# Antibody Fv design against a Paracoccaceae ArsR/SmtB family metalloregulator transcription factor

Target sequence: MGTHERHLKVEEAKANGQVSFENEIPAISRFLKSISHEGRLQILCHLSSGEKTVGELEALLGVRQAAVSQQLSRLRNDGLVQCRRSGKSIIYRLKRQECSEQLGALHHFLGKDQG

Starting Fv, numbered sequentially along each chain: VH: EVQLVESGGGLIQPGGSLRLSCVVSGFTVSDPDMSWIRQAPGKGLEWVSVISLLDPPKYADSVKGRFTISRDSSQNTLYLQMNSLRAEDTAVYYCAREEWVIDAWGQGTLVTVSS VL: DIQMTQSPSPLSASVGDRVTITCQASQDVFLNLNWYQQKPGKAPKLLIHDATSLQAGVPSRFSGSGSGTDFTFTISSLQPEDIATYYCQQDFSVPYTFGGGTKVEIK

All structures and binding outcomes here come from computational prediction, not measurement.

## Heavy-chain CDR-H2 and the light-chain loops

Round 1. Swap in heavy-chain L53→Y/light-chain D50→I and the Fv ends up a weaker predicted binder than the starting design. In CDR-H2, L53 packs against target strand residues R84, R85 and I90, while tyrosine keeps only the last two. In CDR-L2, isoleucine retains the contact with target Q97 but cannot replace the salt bridge from D50 to target R93. Either loss could matter, and the starting Fv remains the working design.

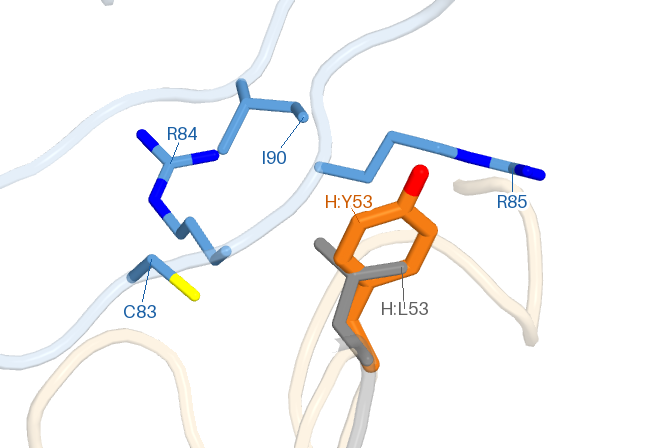
Heavy-chain L53→Y beside target C83, R84, R85 and I90, with the old side chain gray, the new one orange and target residues blue. Here and below, any dashes link polar atoms that lie close in one sampled model; the text counts only contacts that most of the models share.

Round 2. Heavy-chain D55→S/light-chain F30→R/N32→Y: a much worse binder, by prediction. In the working design, D55 forms a salt bridge with target R76, F30 lies against target A27, R96 and E98, and N32 hydrogen-bonds to the backbone of target K95. The variant cannot be placed reliably, so its contacts are unknown and no single mutation can be blamed.

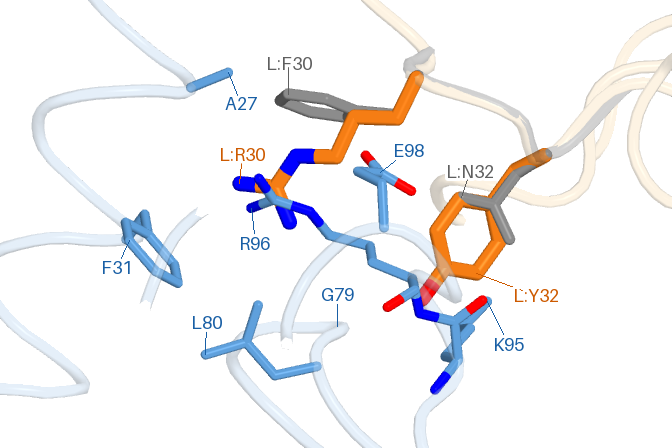
Light-chain F30→R/N32→Y, overlaid on the earlier pose, near target A27, F31, K95, R96 and E98.

Round 3. With light-chain F30→W alone, the Fv is predicted to underperform the working design. Again no trustworthy pose emerges. The larger ring may not fit where phenylalanine sits among target A27, R96 and E98, but there are no new contacts to check that against.

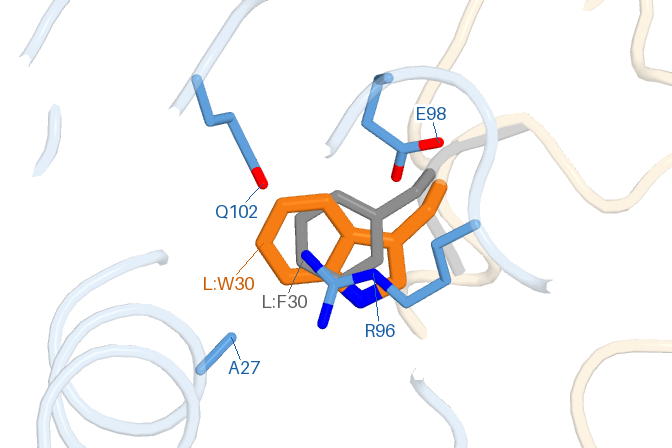
Light-chain F30→W near target A27, R96, E98 and Q102.

Round 4. In a word, the prediction for light-chain Q27→T/D28→G/D91→T is better. Q27 and D28 in CDR-L1 have no stable contact, whereas T27 hydrogen-bonds to the backbone of target N23 and G28 grazes target N23 and E24. Removing an aspartate near E24 may ease charge repulsion. In CDR-L3, T91 only brushes target K95, where D91 makes a backbone hydrogen bond.

Nearby, light-chain F30 gains target I28, and light-chain F92 moves from target K95 and R96 to A27 and R30. The light chain appears to settle against this helix, though the credit cannot be divided. All three mutations enter the working design.

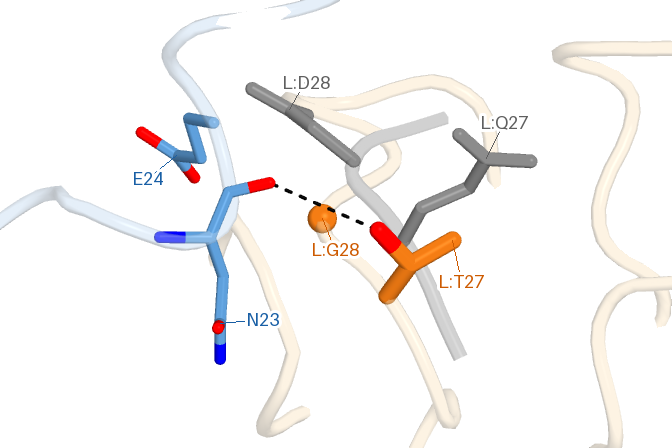
Light-chain Q27→T/D28→G beside target N23 and E24.

## The heavy chain at the target's strands

Round 5. Put in heavy-chain L54→N and predicted binding becomes much weaker. Leucine packs between target C83 and I90 and the helix residue R76. Asparagine, similar in size but polar, holds no lasting contact, and the Fv adopts a different pose. This suggests that the leucine's hydrophobic packing helps seat the whole binder.

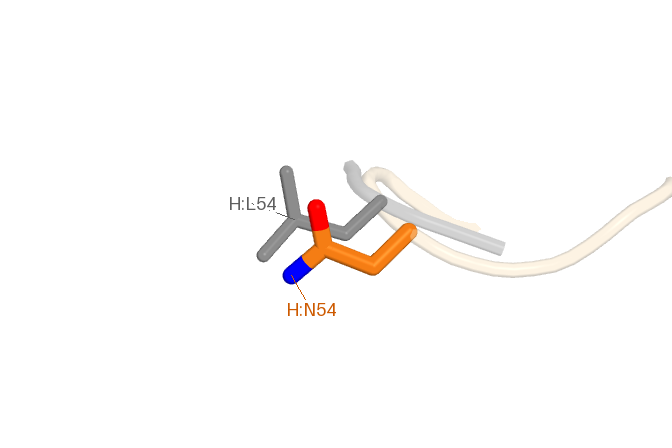
Heavy-chain L54→N, with the old binder overlaid on the new pose and no target residue close enough to draw.

Round 6. Heavy-chain L54→E/E99→L/light-chain T91→S: a worse binder in the model. E54 still lies against target R76 and C83, but it loses I90 and forms no salt bridge with the arginine. In CDR-H3, leucine reduces the salt bridge between E99 and target R84 to simple packing. S91 grazes target K95 just as threonine does, so the heavy-chain mutations are the likelier causes.

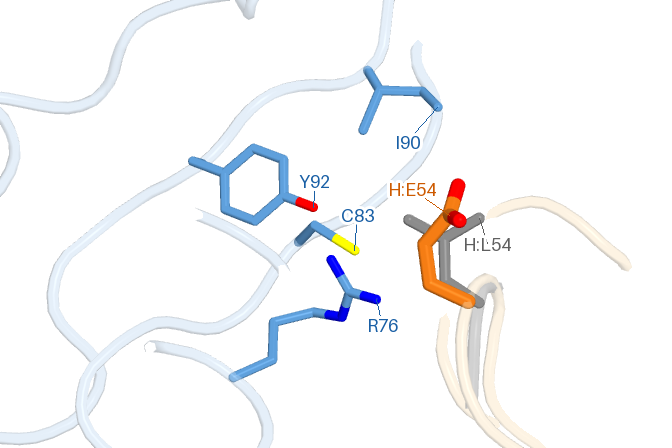
Heavy-chain L54→E among target R76, C83, I90 and Y92.

## The light chain at the target's helices

Round 7. The pair heavy-chain P32→L/light-chain F92→Y is predicted to outperform the working design. Heavy-chain position 32, in CDR-H1, hardly reaches target R84 with either side chain. Light-chain Y92 keeps the ring against target A27 and R30 and adds a hydrogen bond to R30, as its hydroxyl allows. Light-chain L31 also gains a backbone hydrogen bond to target E98. The tyrosine offers the more visible explanation, but it is not tested alone, and both mutations carry forward.

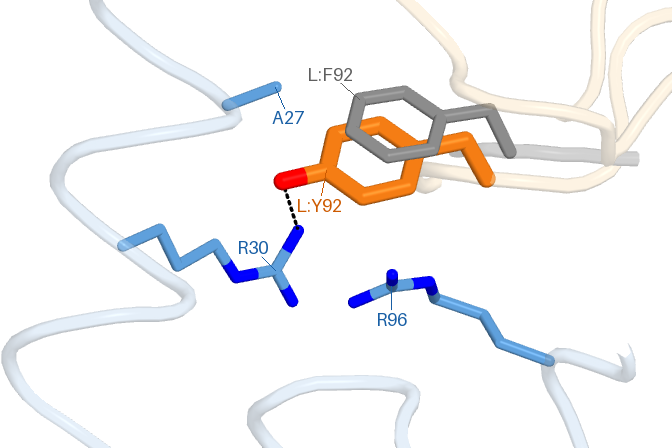
Light-chain F92→Y near target A27, R30 and R96.

Round 8. Summed up in a word, light-chain L31→R is better, as predicted binding goes. Arginine preserves the leucine's packing and backbone hydrogen bond with target E98 and adds a salt bridge to target E101. A long, positive side chain plausibly suits this acidic stretch of helix. R31 joins the working design.

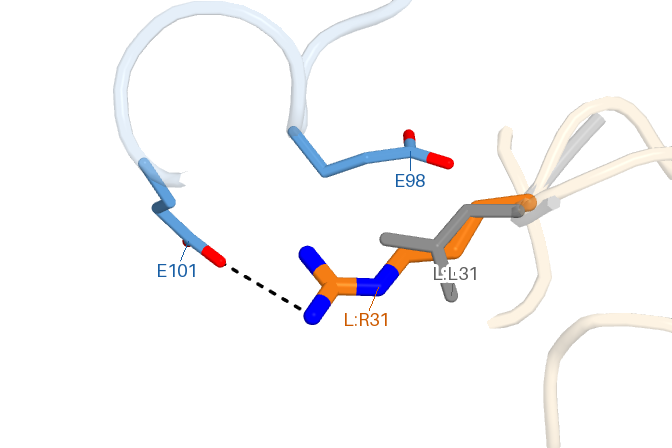
Light-chain L31→R beside target E98 and E101.

## CDR-H2, CDR-L1 and CDR-L3

Round 9. Swap in heavy-chain L53→D/light-chain G28→V and the result is a far weaker predicted binder. D53 forms a salt bridge with target R85 but gives up the leucine's packing across C83, R84, R85 and I90. Heavy-chain D31 meanwhile loses its own salt bridge to R85, so the arginine merely changes partners.

V28 touches target E24 but lacks the backbone hydrogen bond that G28 by now makes with target N23, and light-chain Y92 comes away from target A27. Either half of the interface could account for the drop.

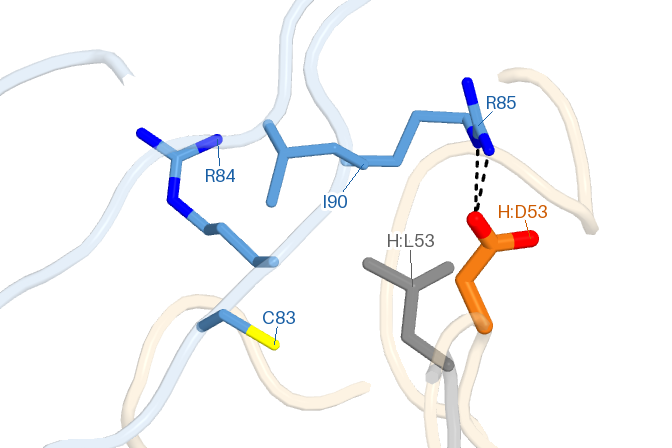
Heavy-chain L53→D beside target C83, R84, R85 and I90.

Round 10. Heavy-chain L53→Y/light-chain T27→L/Y92→A: weaker expected binding. As in round 1, Y53 covers only target R85 and I90, leaving C83 and R84. Alanine at light-chain 92 loses both the ring packing on target A27 and R30 and the hydrogen bond to R30. L27 rests against target N23, which T27 now only skims, but that apparently does not make up for the losses.

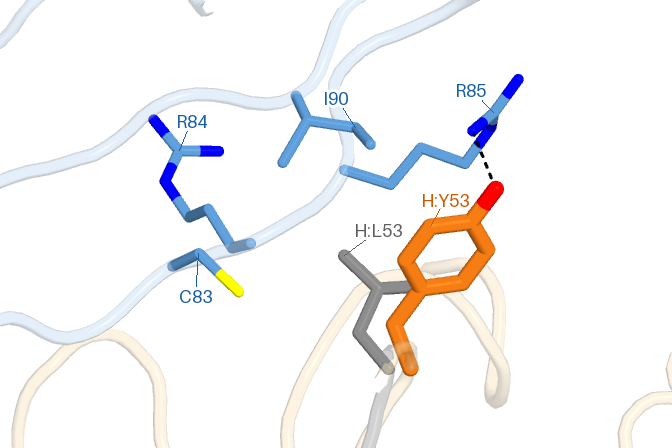
Heavy-chain L53→Y against target C83, R84, R85 and I90.

Round 11. The set light-chain R31→G/S93→I is predicted to roughly match the working design. Glycine keeps the backbone hydrogen bond to target E98 but loses the packing there and the salt bridge to E101. I93 makes a faint contact with target R30, where serine has no steady one. The contacts do not readily explain the tie: isoleucine may compensate, or the salt bridge may matter less than round 8 suggests. The working design keeps R31 and S93.

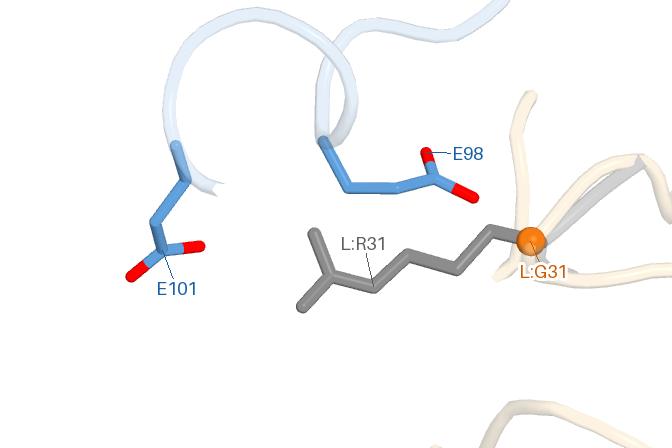
Light-chain R31→G beside target E98 and E101.

Round 12. In short, light-chain F30→E is predicted to be far worse. Phenylalanine contacts target A27, I28, R96 and E98. Glutamate gains a salt bridge to R96, but it abandons the two hydrophobic residues and puts a negative charge next to E98. Backbone hydrogen bonds from light-chain G28 to target N23 and from light-chain T91 to target K95 also disappear. The ring probably anchors the surrounding loops in a way that a charge pair cannot.

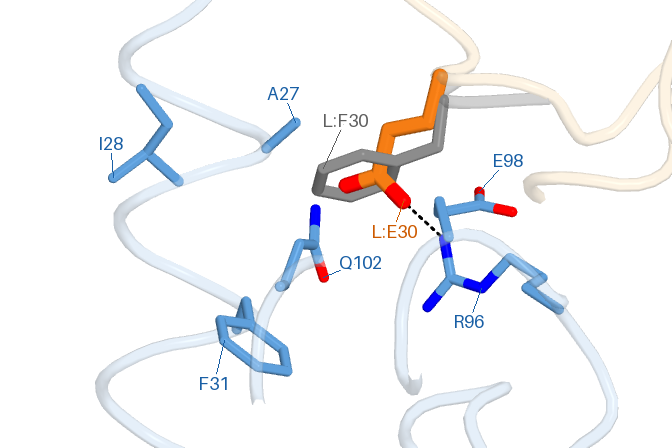
Light-chain F30→E among target A27, I28, F31, R96, E98 and Q102.

Round 13. Bring in light-chain G28→W/N32→I and the Fv ends up weaker in the prediction. W28 packs against target E24 and A27, and I32 against target K95 and R96, which N32 only grazes. However, the backbone hydrogen bond to target N23 is lost and light-chain Y92 leaves target A27, as with valine in round 9. A side chain at position 28 may hold the loop off the helix.

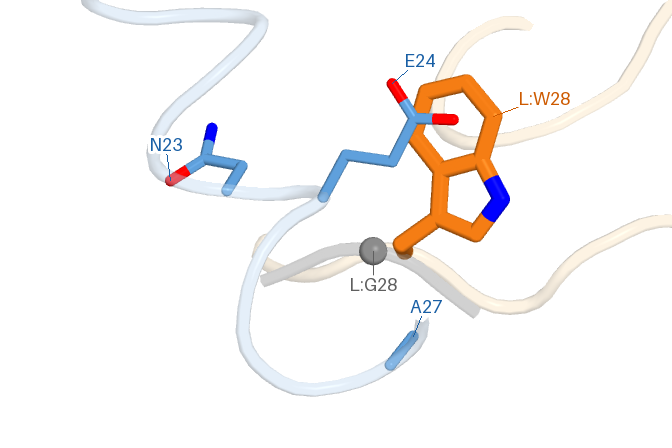
Light-chain G28→W near target N23, E24 and A27.

Round 14. Heavy-chain L54→Y/light-chain G28→A/F30→N: a far worse predicted binder. Y54 keeps the leucine's partners, target R76, C83 and I90, so its contacts reveal no penalty. Even the small A28 loses the bond to target N23. N30 hydrogen-bonds to target E98 but leaves A27, I28 and R96, and light-chain R31 loses its backbone bond to E98. The disruption appears to center on CDR-L1, although the mutations are not separated.

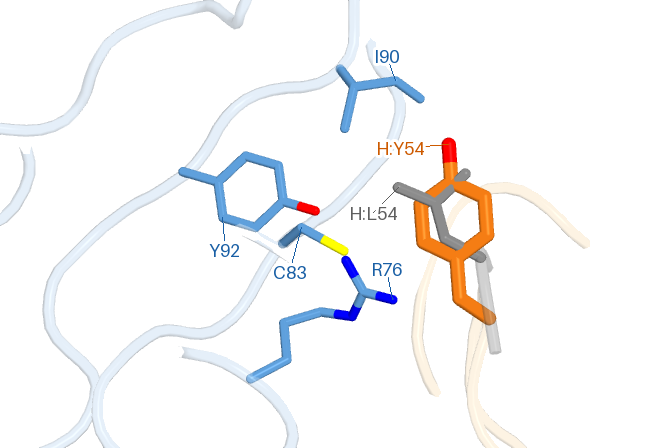
Heavy-chain L54→Y among target R76, C83, I90 and Y92.

## CDR-H3 and CDR-L1

Round 15. With heavy-chain W100→G/light-chain R31→N, the Fv is expected to underperform the working design. Tryptophan spreads over target strand residues Q82, C83, R84, I91 and R93, while glycine keeps only the backbone hydrogen bond to Q82. The salt bridges from heavy-chain D31 and E99 to target R85 and R84 go too. N31 holds on to target E98 but not E101. Since round 11 tolerates losing that salt bridge, the missing tryptophan is the likelier cause.

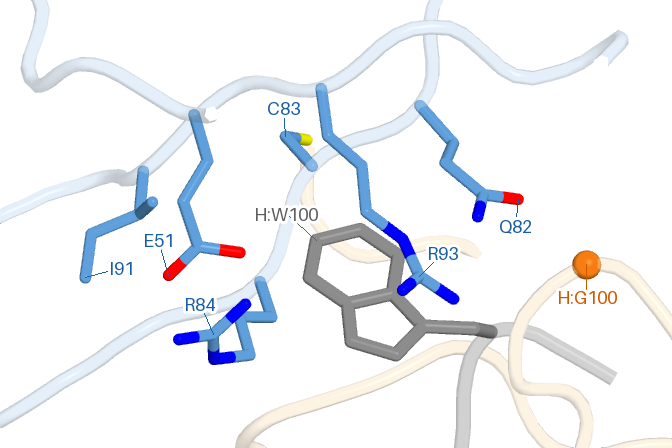
Heavy-chain W100→G near target E51, Q82, C83, R84, I91 and R93.

## The whole interface

The best design is the working design from round 8, carrying heavy-chain P32→L and light-chain Q27→T/D28→G/L31→R/D91→T/F92→Y. It is predicted to bind far better than the start, with a confidently modelled interface.

Final sequence: VH: EVQLVESGGGLIQPGGSLRLSCVVSGFTVSDLDMSWIRQAPGKGLEWVSVISLLDPPKYADSVKGRFTISRDSSQNTLYLQMNSLRAEDTAVYYCAREEWVIDAWGQGTLVTVSS VL: DIQMTQSPSPLSASVGDRVTITCQASTGVFRNLNWYQQKPGKAPKLLIHDATSLQAGVPSRFSGSGSGTDFTFTISSLQPEDIATYYCQQTYSVPYTFGGGTKVEIK

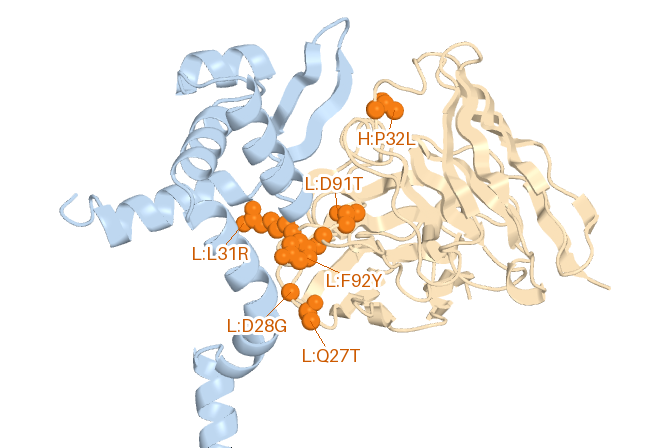
The final complex, with the target pale blue, the binder pale orange and side chains that differ from the start as orange spheres.

On the target's strands, the predictions favor hydrophobic packing bordered by acidic residues. Heavy-chain L53, L54 and W100 cover the surface around target C83, R84, I90 and I91, while heavy-chain D31, D55 and E99 pair with target R85, R76 and R84, respectively. Of these, only L54 is mutated alone.

On the helices, they favor phenylalanine at light-chain 30 against target A27 and I28, glycine at 28 for a close backbone approach to target N23, and tyrosine at 92 against target R30. Arginine at light-chain 31 improves on leucine beside target E98 and E101, though it may be replaceable.

The predictions argue against polar replacements for the CDR-H2 leucines, any of the tested substitutes for light-chain F30, side chains at light-chain 28 and removal of the rings at heavy-chain 100 or light-chain 92. Above all, they disfavor giving up hydrophobic packing to gain a salt bridge.